A nanobody against a DUF3606 domain

An arginine on one of the target's helices stood at the centre of this site, touched by all three binding loops, or CDRs, of the starting nanobody. The target was a DUF3606 domain-containing protein from Sphingobium herbicidovorans, possibly just one domain of it. All structures and binding effects here were predicted by computer, and none should be taken as a laboratory result.

Target sequence: MASLNFRPTDENRAPPIPRDIKHVSLTSDLEVQYWSQRLQTSRRQLEEAVDRVGHNVKAVADYLDRNR

Starting nanobody: QVQLVESGGGLVQAGDSLTLSCAASGRTFTTQYMGWFRQHPGKEREFVASIDAVLDKTYYADSVKGRFTISRDDVKNMVYLQMNSLKPEDTAVYYCAALVGLRNPLTVEGYNYWGQGTQVTVSS

The two are predicted to dock like this:
Amino acid sequence: MASLNFRPTDENRAPPIPRDIKHVSLTSDLEVQYWSQRLQTSRRQLEEAVDRVGHNVKAVADYLDRNR
Amino acid sequence: QVQLVESGGGLVQAGDSLTLSCAASGRTFTTQYMGWFRQHPGKEREFVASIDAVLDKTYYADSVKGRFTISRDDVKNMVYLQMNSLKPEDTAVYYCAALVGLRNPLTVEGYNYWGQGTQVTVSS
């Protein structure tokens, strides 16, 4: 069974689910929080991924997996 | 706000294959994971399989790896469980579940919405 590192954040402060879950947008701190948790990575790595492969979430996730 | 309806259960013999279907409706666009769980008589529900609804990555309980396959059709809002090489110990009520939010997709506690279940009985 694969282990997923889902450490719950304080649910009172959890970011809302984005309206577009198929594209990674990093324009607000809440979006950065959401995608950092969802993809188990940092802001820096998200910004690098988006710069290299665009905003498509599958492309970003593939990039992050290749560079771990 | 997600409604789930399972179908495809029934009585089969050991070694047979069976495909379960789960139709999802309502506010499905927020769903992060879809999962299949099962409950043996007198036991708690246990994890069978899950699929990341955004990334299409799949996860399986050790007891079903290599025999069961979870898949989904995003256009039809359907989730499937293909069960091959069925054994009597696979006899259970199978539940479809949907996870909204950032919770553990491998646990019963992670899932927000549940179907009513479909019985699978595997005779020797």

Residues are numbered sequentially along each chain, without an antibody numbering scheme. The arginine was the target's Arg38, met by the nanobody's Gln32 and Tyr33 in CDR1, Asp52 in CDR2 and Leu102 in CDR3. CDR2 also lay against the target helix bearing Val57, Lys58, Ala61 and Asp65, while CDR3 reached the target's N-terminal loop. Each candidate made one or two swaps in the nanobody and was compared with the reference, the best design up to that point.

Candidate 1. P105L, in CDR3, was predicted to be damaging. Pro105 had rested against the target's Leu4 and Phe6, and with leucine there the complex could not be modelled with confidence. Both side chains are nonpolar, so proline may have offered something more, such as a ring that restrains the loop's backbone.

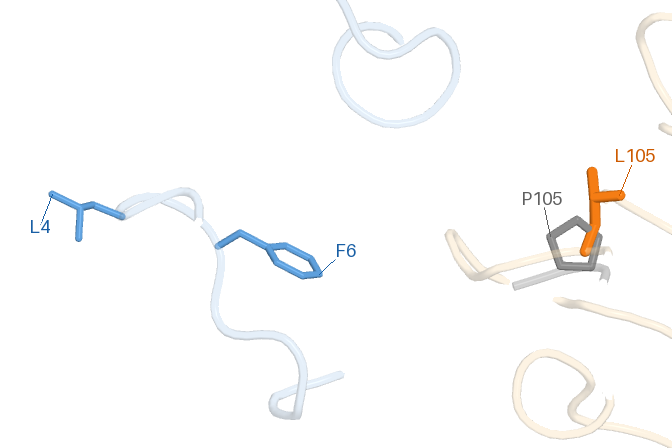
P105L beside the target's Leu4 and Phe6, with the old side chain gray, the new one orange and target residues blue, as in all the close-ups. In every panel, a dashed line is a polar contact in that particular model; the text follows the consensus of the predictions, so the two can differ.

Candidate 2. G110S, also in CDR3, was predicted to be tolerated, with no real change in binding. Neither glycine nor serine held a lasting contact with the target. Gains elsewhere around the target's Arg38 came with losses at its Phe6, Lys58 and Asp65. The starting design remained the reference.

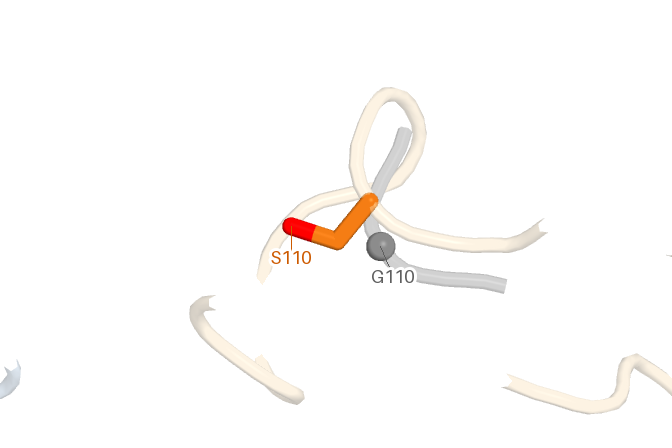
G110S, with no target residue near enough to draw.

Candidate 3. F29M in CDR1, together with P105D, made a poorer predicted binder. Phe29 had only grazed the target's Ile21, whereas Pro105 had packed against its Leu4 and Phe6. No reliable complex emerged. A charge beside those greasy side chains was a plausible problem, although the two swaps could not be judged separately.

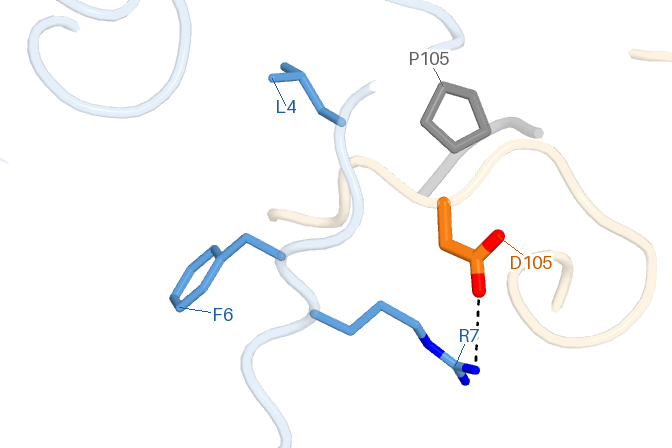
P105D near the target's Leu4, Phe6 and Arg7.

Candidate 4. With L102E in CDR3, computed binding went down. Leu102 had nestled against the target's Tyr34, Gln37 and Arg38, and glutamate left the binding arrangement uncertain. An acid might look like a natural partner for arginine, but this spot probably called for a nonpolar surface against the ring and carbon chains of those residues.

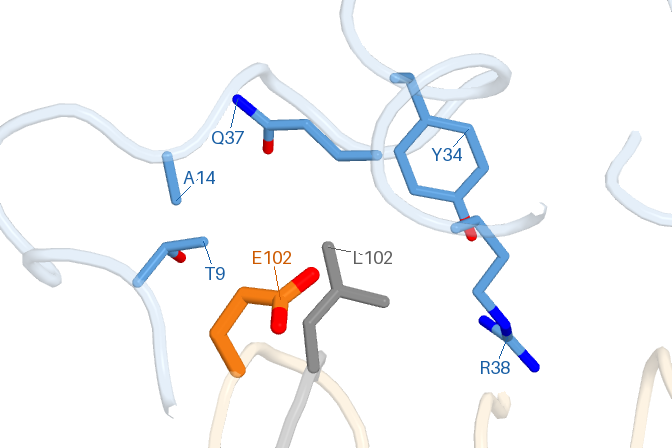
L102E among the target's Thr9, Ala14, Tyr34, Gln37 and Arg38.

Candidate 5. Q32N, in CDR1, was predicted to be highly advantageous. Gln32 had hydrogen-bonded to the target's Tyr34 and Arg38. Asparagine, the same amide on a chain one carbon shorter, kept those bonds and also packed against Arg38, suggesting a snugger fit. Nearby, the nanobody's Thr30 picked up the target's Ile17, while its Val54 let go of the target's Val57. This became the reference.

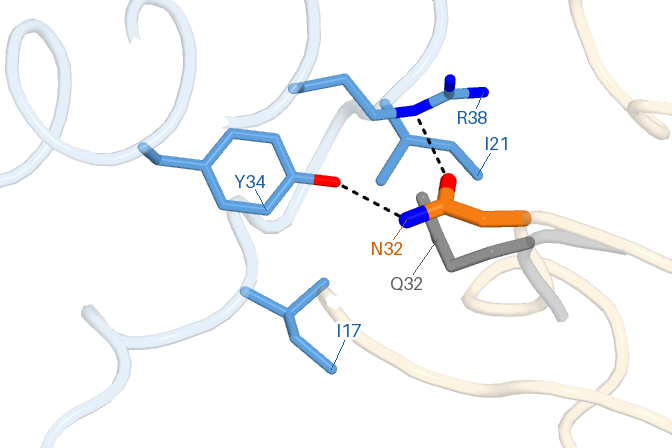
Q32N with the target's Ile17, Ile21, Tyr34 and Arg38.

Candidate 6. Combining T30L in CDR1 with T58L in CDR2 gave a better predicted binder. Thr30 had packed on the target's Ile17, whereas leucine brushed lightly along Ile17, Pro18, Arg19 and Ile21, a largely nonpolar stretch that might suit it. The nanobody's position 58 had no stable contact before or after, and its Tyr33 gained a hydrogen bond to the target's Arg38. Neither swap could be credited alone, and both entered the reference.

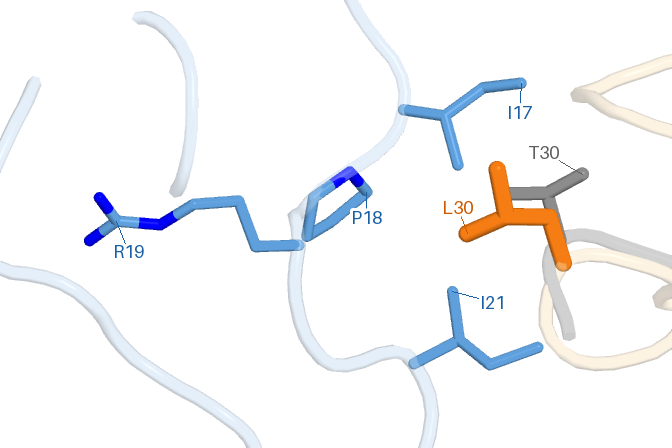
T30L along the target's Ile17, Pro18, Arg19 and Ile21.

Candidate 7. Computed binding fell sharply with Y33M in CDR1. Tyr33 had been hydrogen-bonded to the target's Arg38, and the methionine version found no convincing way to sit on the target. Methionine has neither a hydroxyl nor a flat aromatic ring, and either could have mattered beside an arginine.

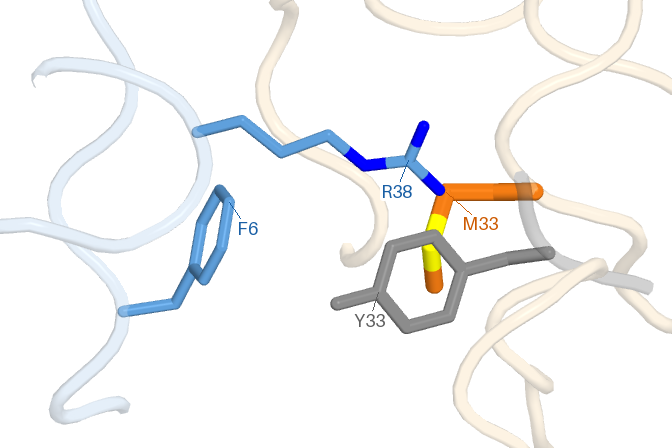
Y33M beside the target's Phe6 and Arg38.

Candidate 8. L55Y in CDR2, paired with R103W in CDR3, was predicted to be severely damaging. Leu55 had lain against the target's Val57, Lys58 and Ala61, and Arg103 had formed a salt bridge with its Glu11. With both replaced by large aromatics, the placement of the nanobody became unreliable. Crowding was conceivable, but this candidate could not show which swap was responsible.

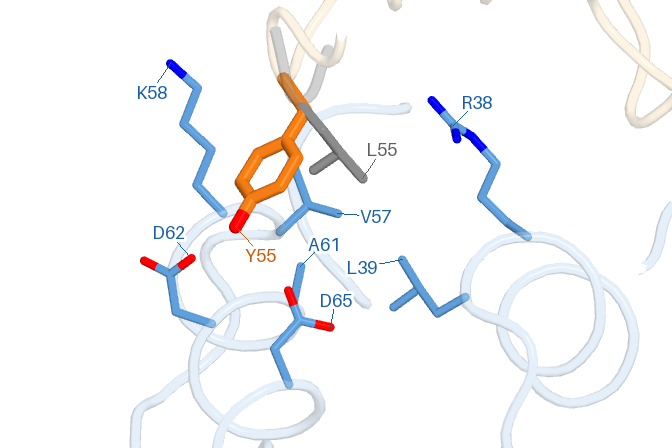
L55Y laid onto the earlier design's pose, near the target's Arg38, Leu39, Val57, Lys58, Ala61, Asp62 and Asp65.

Candidate 9. D52W, in CDR2, produced a far poorer predicted binder. Asp52 had made a salt bridge with the target's Arg38, and no trustworthy complex was obtained with tryptophan. The swap removed the arginine's charged partner and put a large ring system in place of a small side chain, both likely costs in the middle of an interface.

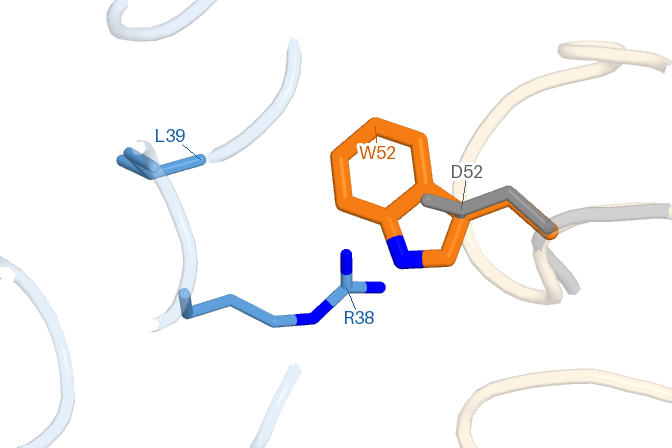
D52W laid onto the earlier design's pose, by the target's Arg38 and Leu39.

Candidate 10. With F29D in CDR1, computed binding went up. Aspartate, like phenylalanine before it, only skimmed the target's Ile21, and the salt bridge from the nanobody's Lys57 to the target's Asp65 disappeared. These contacts did not explain the gain. Asp29 was carried into the reference.

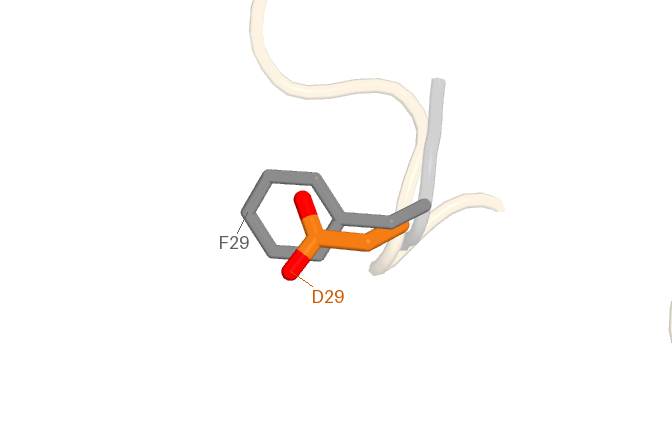
F29D, with no target residue within drawing range.

Candidate 11. L55Y, this time alone, was predicted to be very damaging. Where leucine had covered the target's Val57, Lys58 and Ala61, tyrosine kept only Ala61. The nanobody's neighbouring Val54 also traded the target's Ile21 for Arg38. The long, rigid ring seemed unable to settle on the helix as a compact branched chain had, and this swap may have been enough to account for candidate 8.

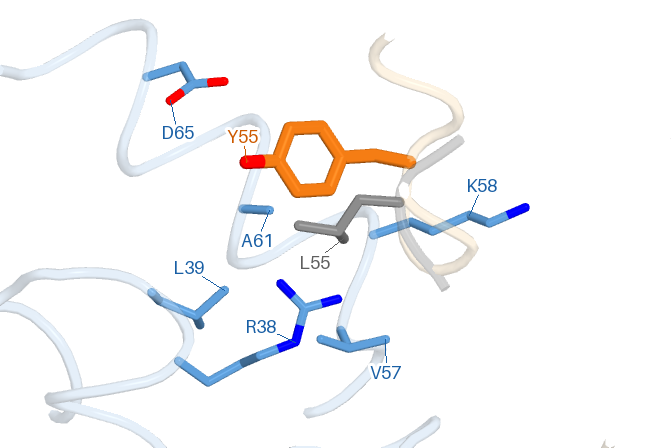
L55Y with the target's Arg38, Leu39, Val57, Lys58, Ala61 and Asp65.

Candidate 12. L102G, in CDR3, made a much poorer predicted binder. In this reference Leu102 touched the target's Pro15 as well as Tyr34, Gln37 and Arg38. Glycine left no side chain to fill that space, and no dependable binding geometry remained. Together with the glutamate result, this pointed to a need for nonpolar bulk here.

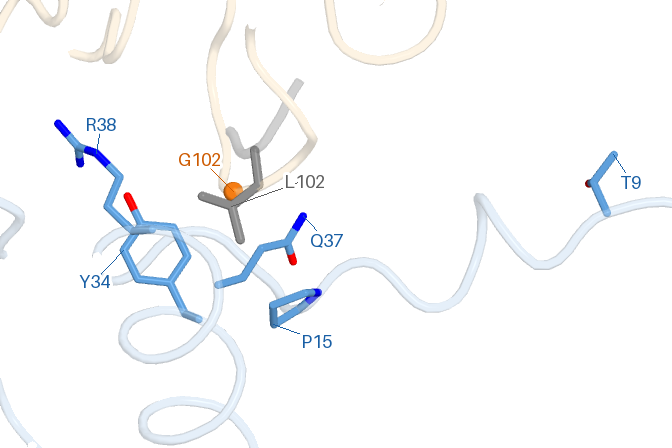
L102G amid the target's Thr9, Pro15, Tyr34, Gln37 and Arg38.

Candidate 13. V54I, in CDR2, was predicted to be tolerated, leaving binding about where it was. Valine had packed against the target's Ile21 and Val57, and isoleucine kept both while also reaching Lys22. There was apparently room for an extra carbon but little reward for it. The reference kept valine.

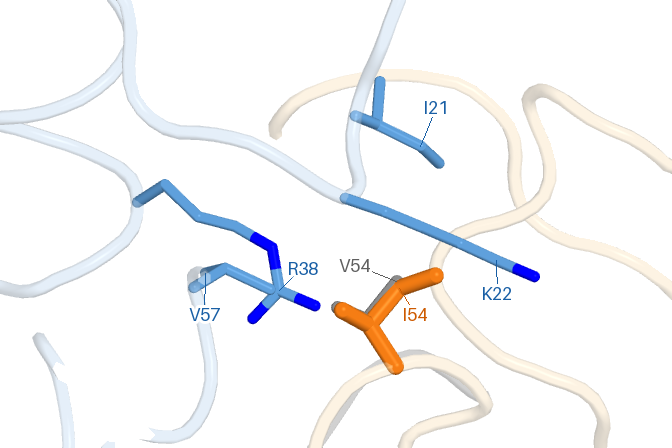
V54I next to the target's Ile21, Lys22, Arg38 and Val57.

Candidate 14. N32E in CDR1 sent computed binding steeply down. Glutamate kept the hydrogen bond to the target's Tyr34 and formed a salt bridge with Arg38, but lost asparagine's packing against that arginine. Elsewhere, the nanobody's Leu55 exchanged the target's Lys58 for Leu39, and its Lys57 regained the target's Asp65. Glutamate is as long as the original glutamine, so a short, neutral amide appeared to fit better than either longer side chain, even one offering a charge pair.

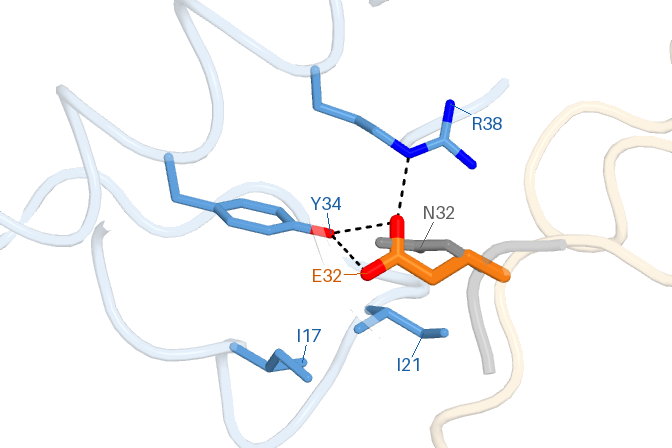
N32E facing the target's Ile17, Ile21, Tyr34 and Arg38.

Candidate 15. D52N in CDR2, with L106K in CDR3, was predicted to be highly damaging. Asp52 had paired with the target's Arg38 and Leu106 had leaned on its Leu4, but the new complex was too uncertain to read. One swap neutralised a salt-bridge partner and the other put a charge at a nonpolar contact, so either or both could have been at fault.

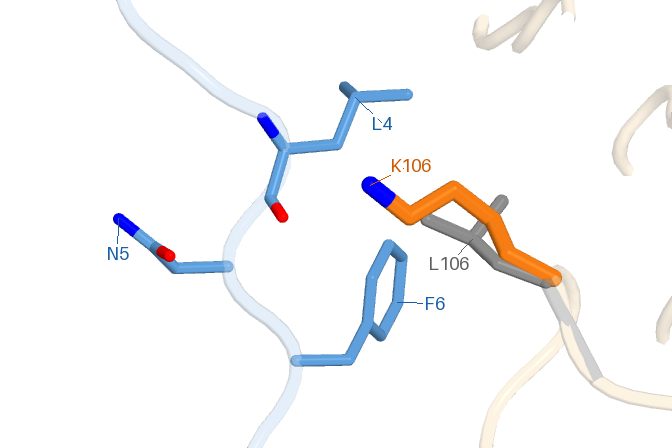
L106K laid onto the earlier design's pose, near the target's Leu4, Asn5 and Phe6.

Candidate 16. L30G, in CDR1, yielded a poorer predicted binder. Leu30 had been packing against the target's Arg19 in this reference, while glycine managed only a faint touch on Ile21. A side chain reaching that target loop seemed worthwhile, although the extra flexibility of glycine could also have played a part.

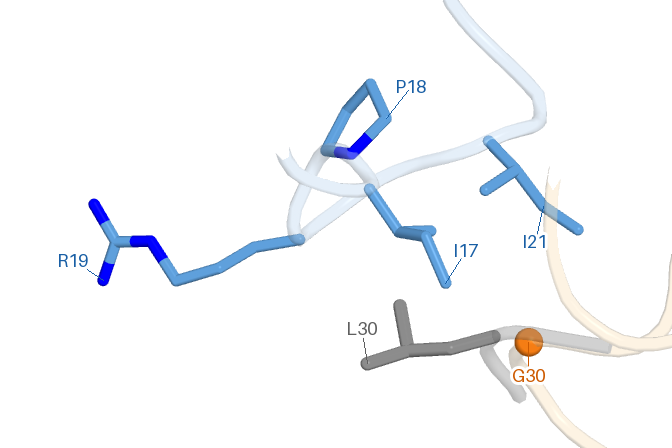
L30G by the target's Ile17, Pro18, Arg19 and Ile21.

Candidate 17. When R103W and N104L were made together in CDR3, computed binding went down. Tryptophan gave up the salt bridge to the target's Glu11, instead packing on Pro8 and Ala14 and hydrogen-bonding to Gln37. Leu104 settled against the target's Phe6 and Arg7, where asparagine had merely brushed Phe6. The richer contacts did not account for the decline, and neither swap could be singled out.

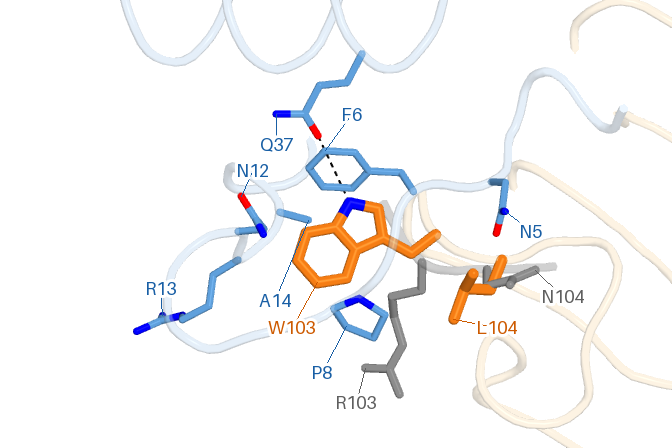
R103W and N104L among the target's Asn5, Phe6, Pro8, Asn12, Arg13, Ala14 and Gln37.

Candidate 18. D52E, in CDR2, was a far poorer predicted binder. Glutamate preserved the charge that Asp52 had presented to the target's Arg38, yet no credible complex formed in the model. Since a single added carbon was so costly, the salt bridge probably depended on exact reach as well as charge.

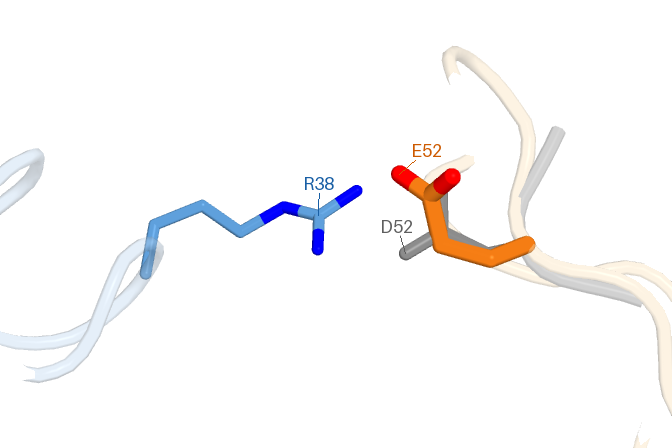
D52E laid onto the earlier design's pose, opposite the target's Arg38.

Candidate 19. R103G, in CDR3, was predicted to be advantageous. The salt bridge to the target's Glu11 vanished, glycine scarcely met Phe6, and the nanobody's Val54 lost the target's Val57. The contacts offered no explanation, though a smaller, more flexible residue may have eased the loop beside Leu102. Losing that salt bridge was thus unlikely to have been the trouble in candidate 17. This became the reference.

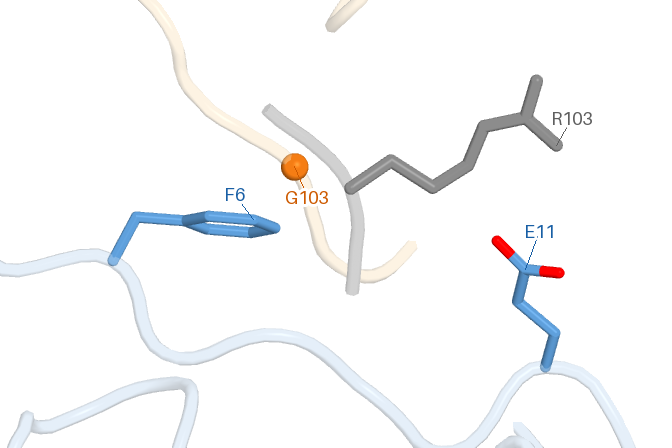
R103G near the target's Phe6 and Glu11.

Candidate 19 was the best design overall, carrying F29D, T30L, Q32N, T58L and R103G. It was a far better predicted binder than the start, with a confidently modelled interface.

Final nanobody: QVQLVESGGGLVQAGDSLTLSCAASGRTDLTNYMGWFRQHPGKEREFVASIDAVLDKLYYADSVKGRFTISRDDVKNMVYLQMNSLKPEDTAVYYCAALVGLGNPLTVEGYNYWGQGTQVTVSS

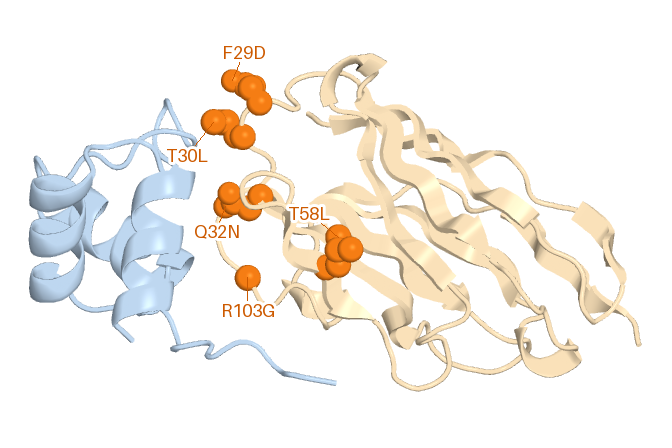
The whole final complex, with the target pale blue, the nanobody pale orange and the side chains that differ from the start as orange spheres.

What this target wanted, according to the predictions, was above all a close fit around its Arg38. They favored a short amide at nanobody position 32, hydrogen-bonding to the target's Tyr34 and Arg38, and a tyrosine at 33, bonding to and packing on that arginine. Position 52 did best with aspartate for the salt bridge, and position 102 with leucine against the target's Pro15, Tyr34, Gln37 and Arg38.

Around that core, the predictions favored aliphatic side chains on the nanobody: leucine at 55 on the helix bearing the target's Val57, Lys58 and Ala61, valine or isoleucine at 54 by its Ile21, and leucine over glycine at 30 near its Ile17. Proline was preferred at 105, as were aspartate at 29 and glycine at 103, the last two for reasons the contacts left open. The nanobody's Asp56 and Lys57 formed salt bridges with the target's Lys58 and Asp65 in the final model, but were never varied.

The predictions argued against glutamate at 32, 52 or 102, despite the nearby arginine, and against large aromatics at 52 or 55. They also disfavored methionine at 33 and stripping the side chain from 102. Side chains of the right length and shape counted for more than simply adding contacts or charge pairs.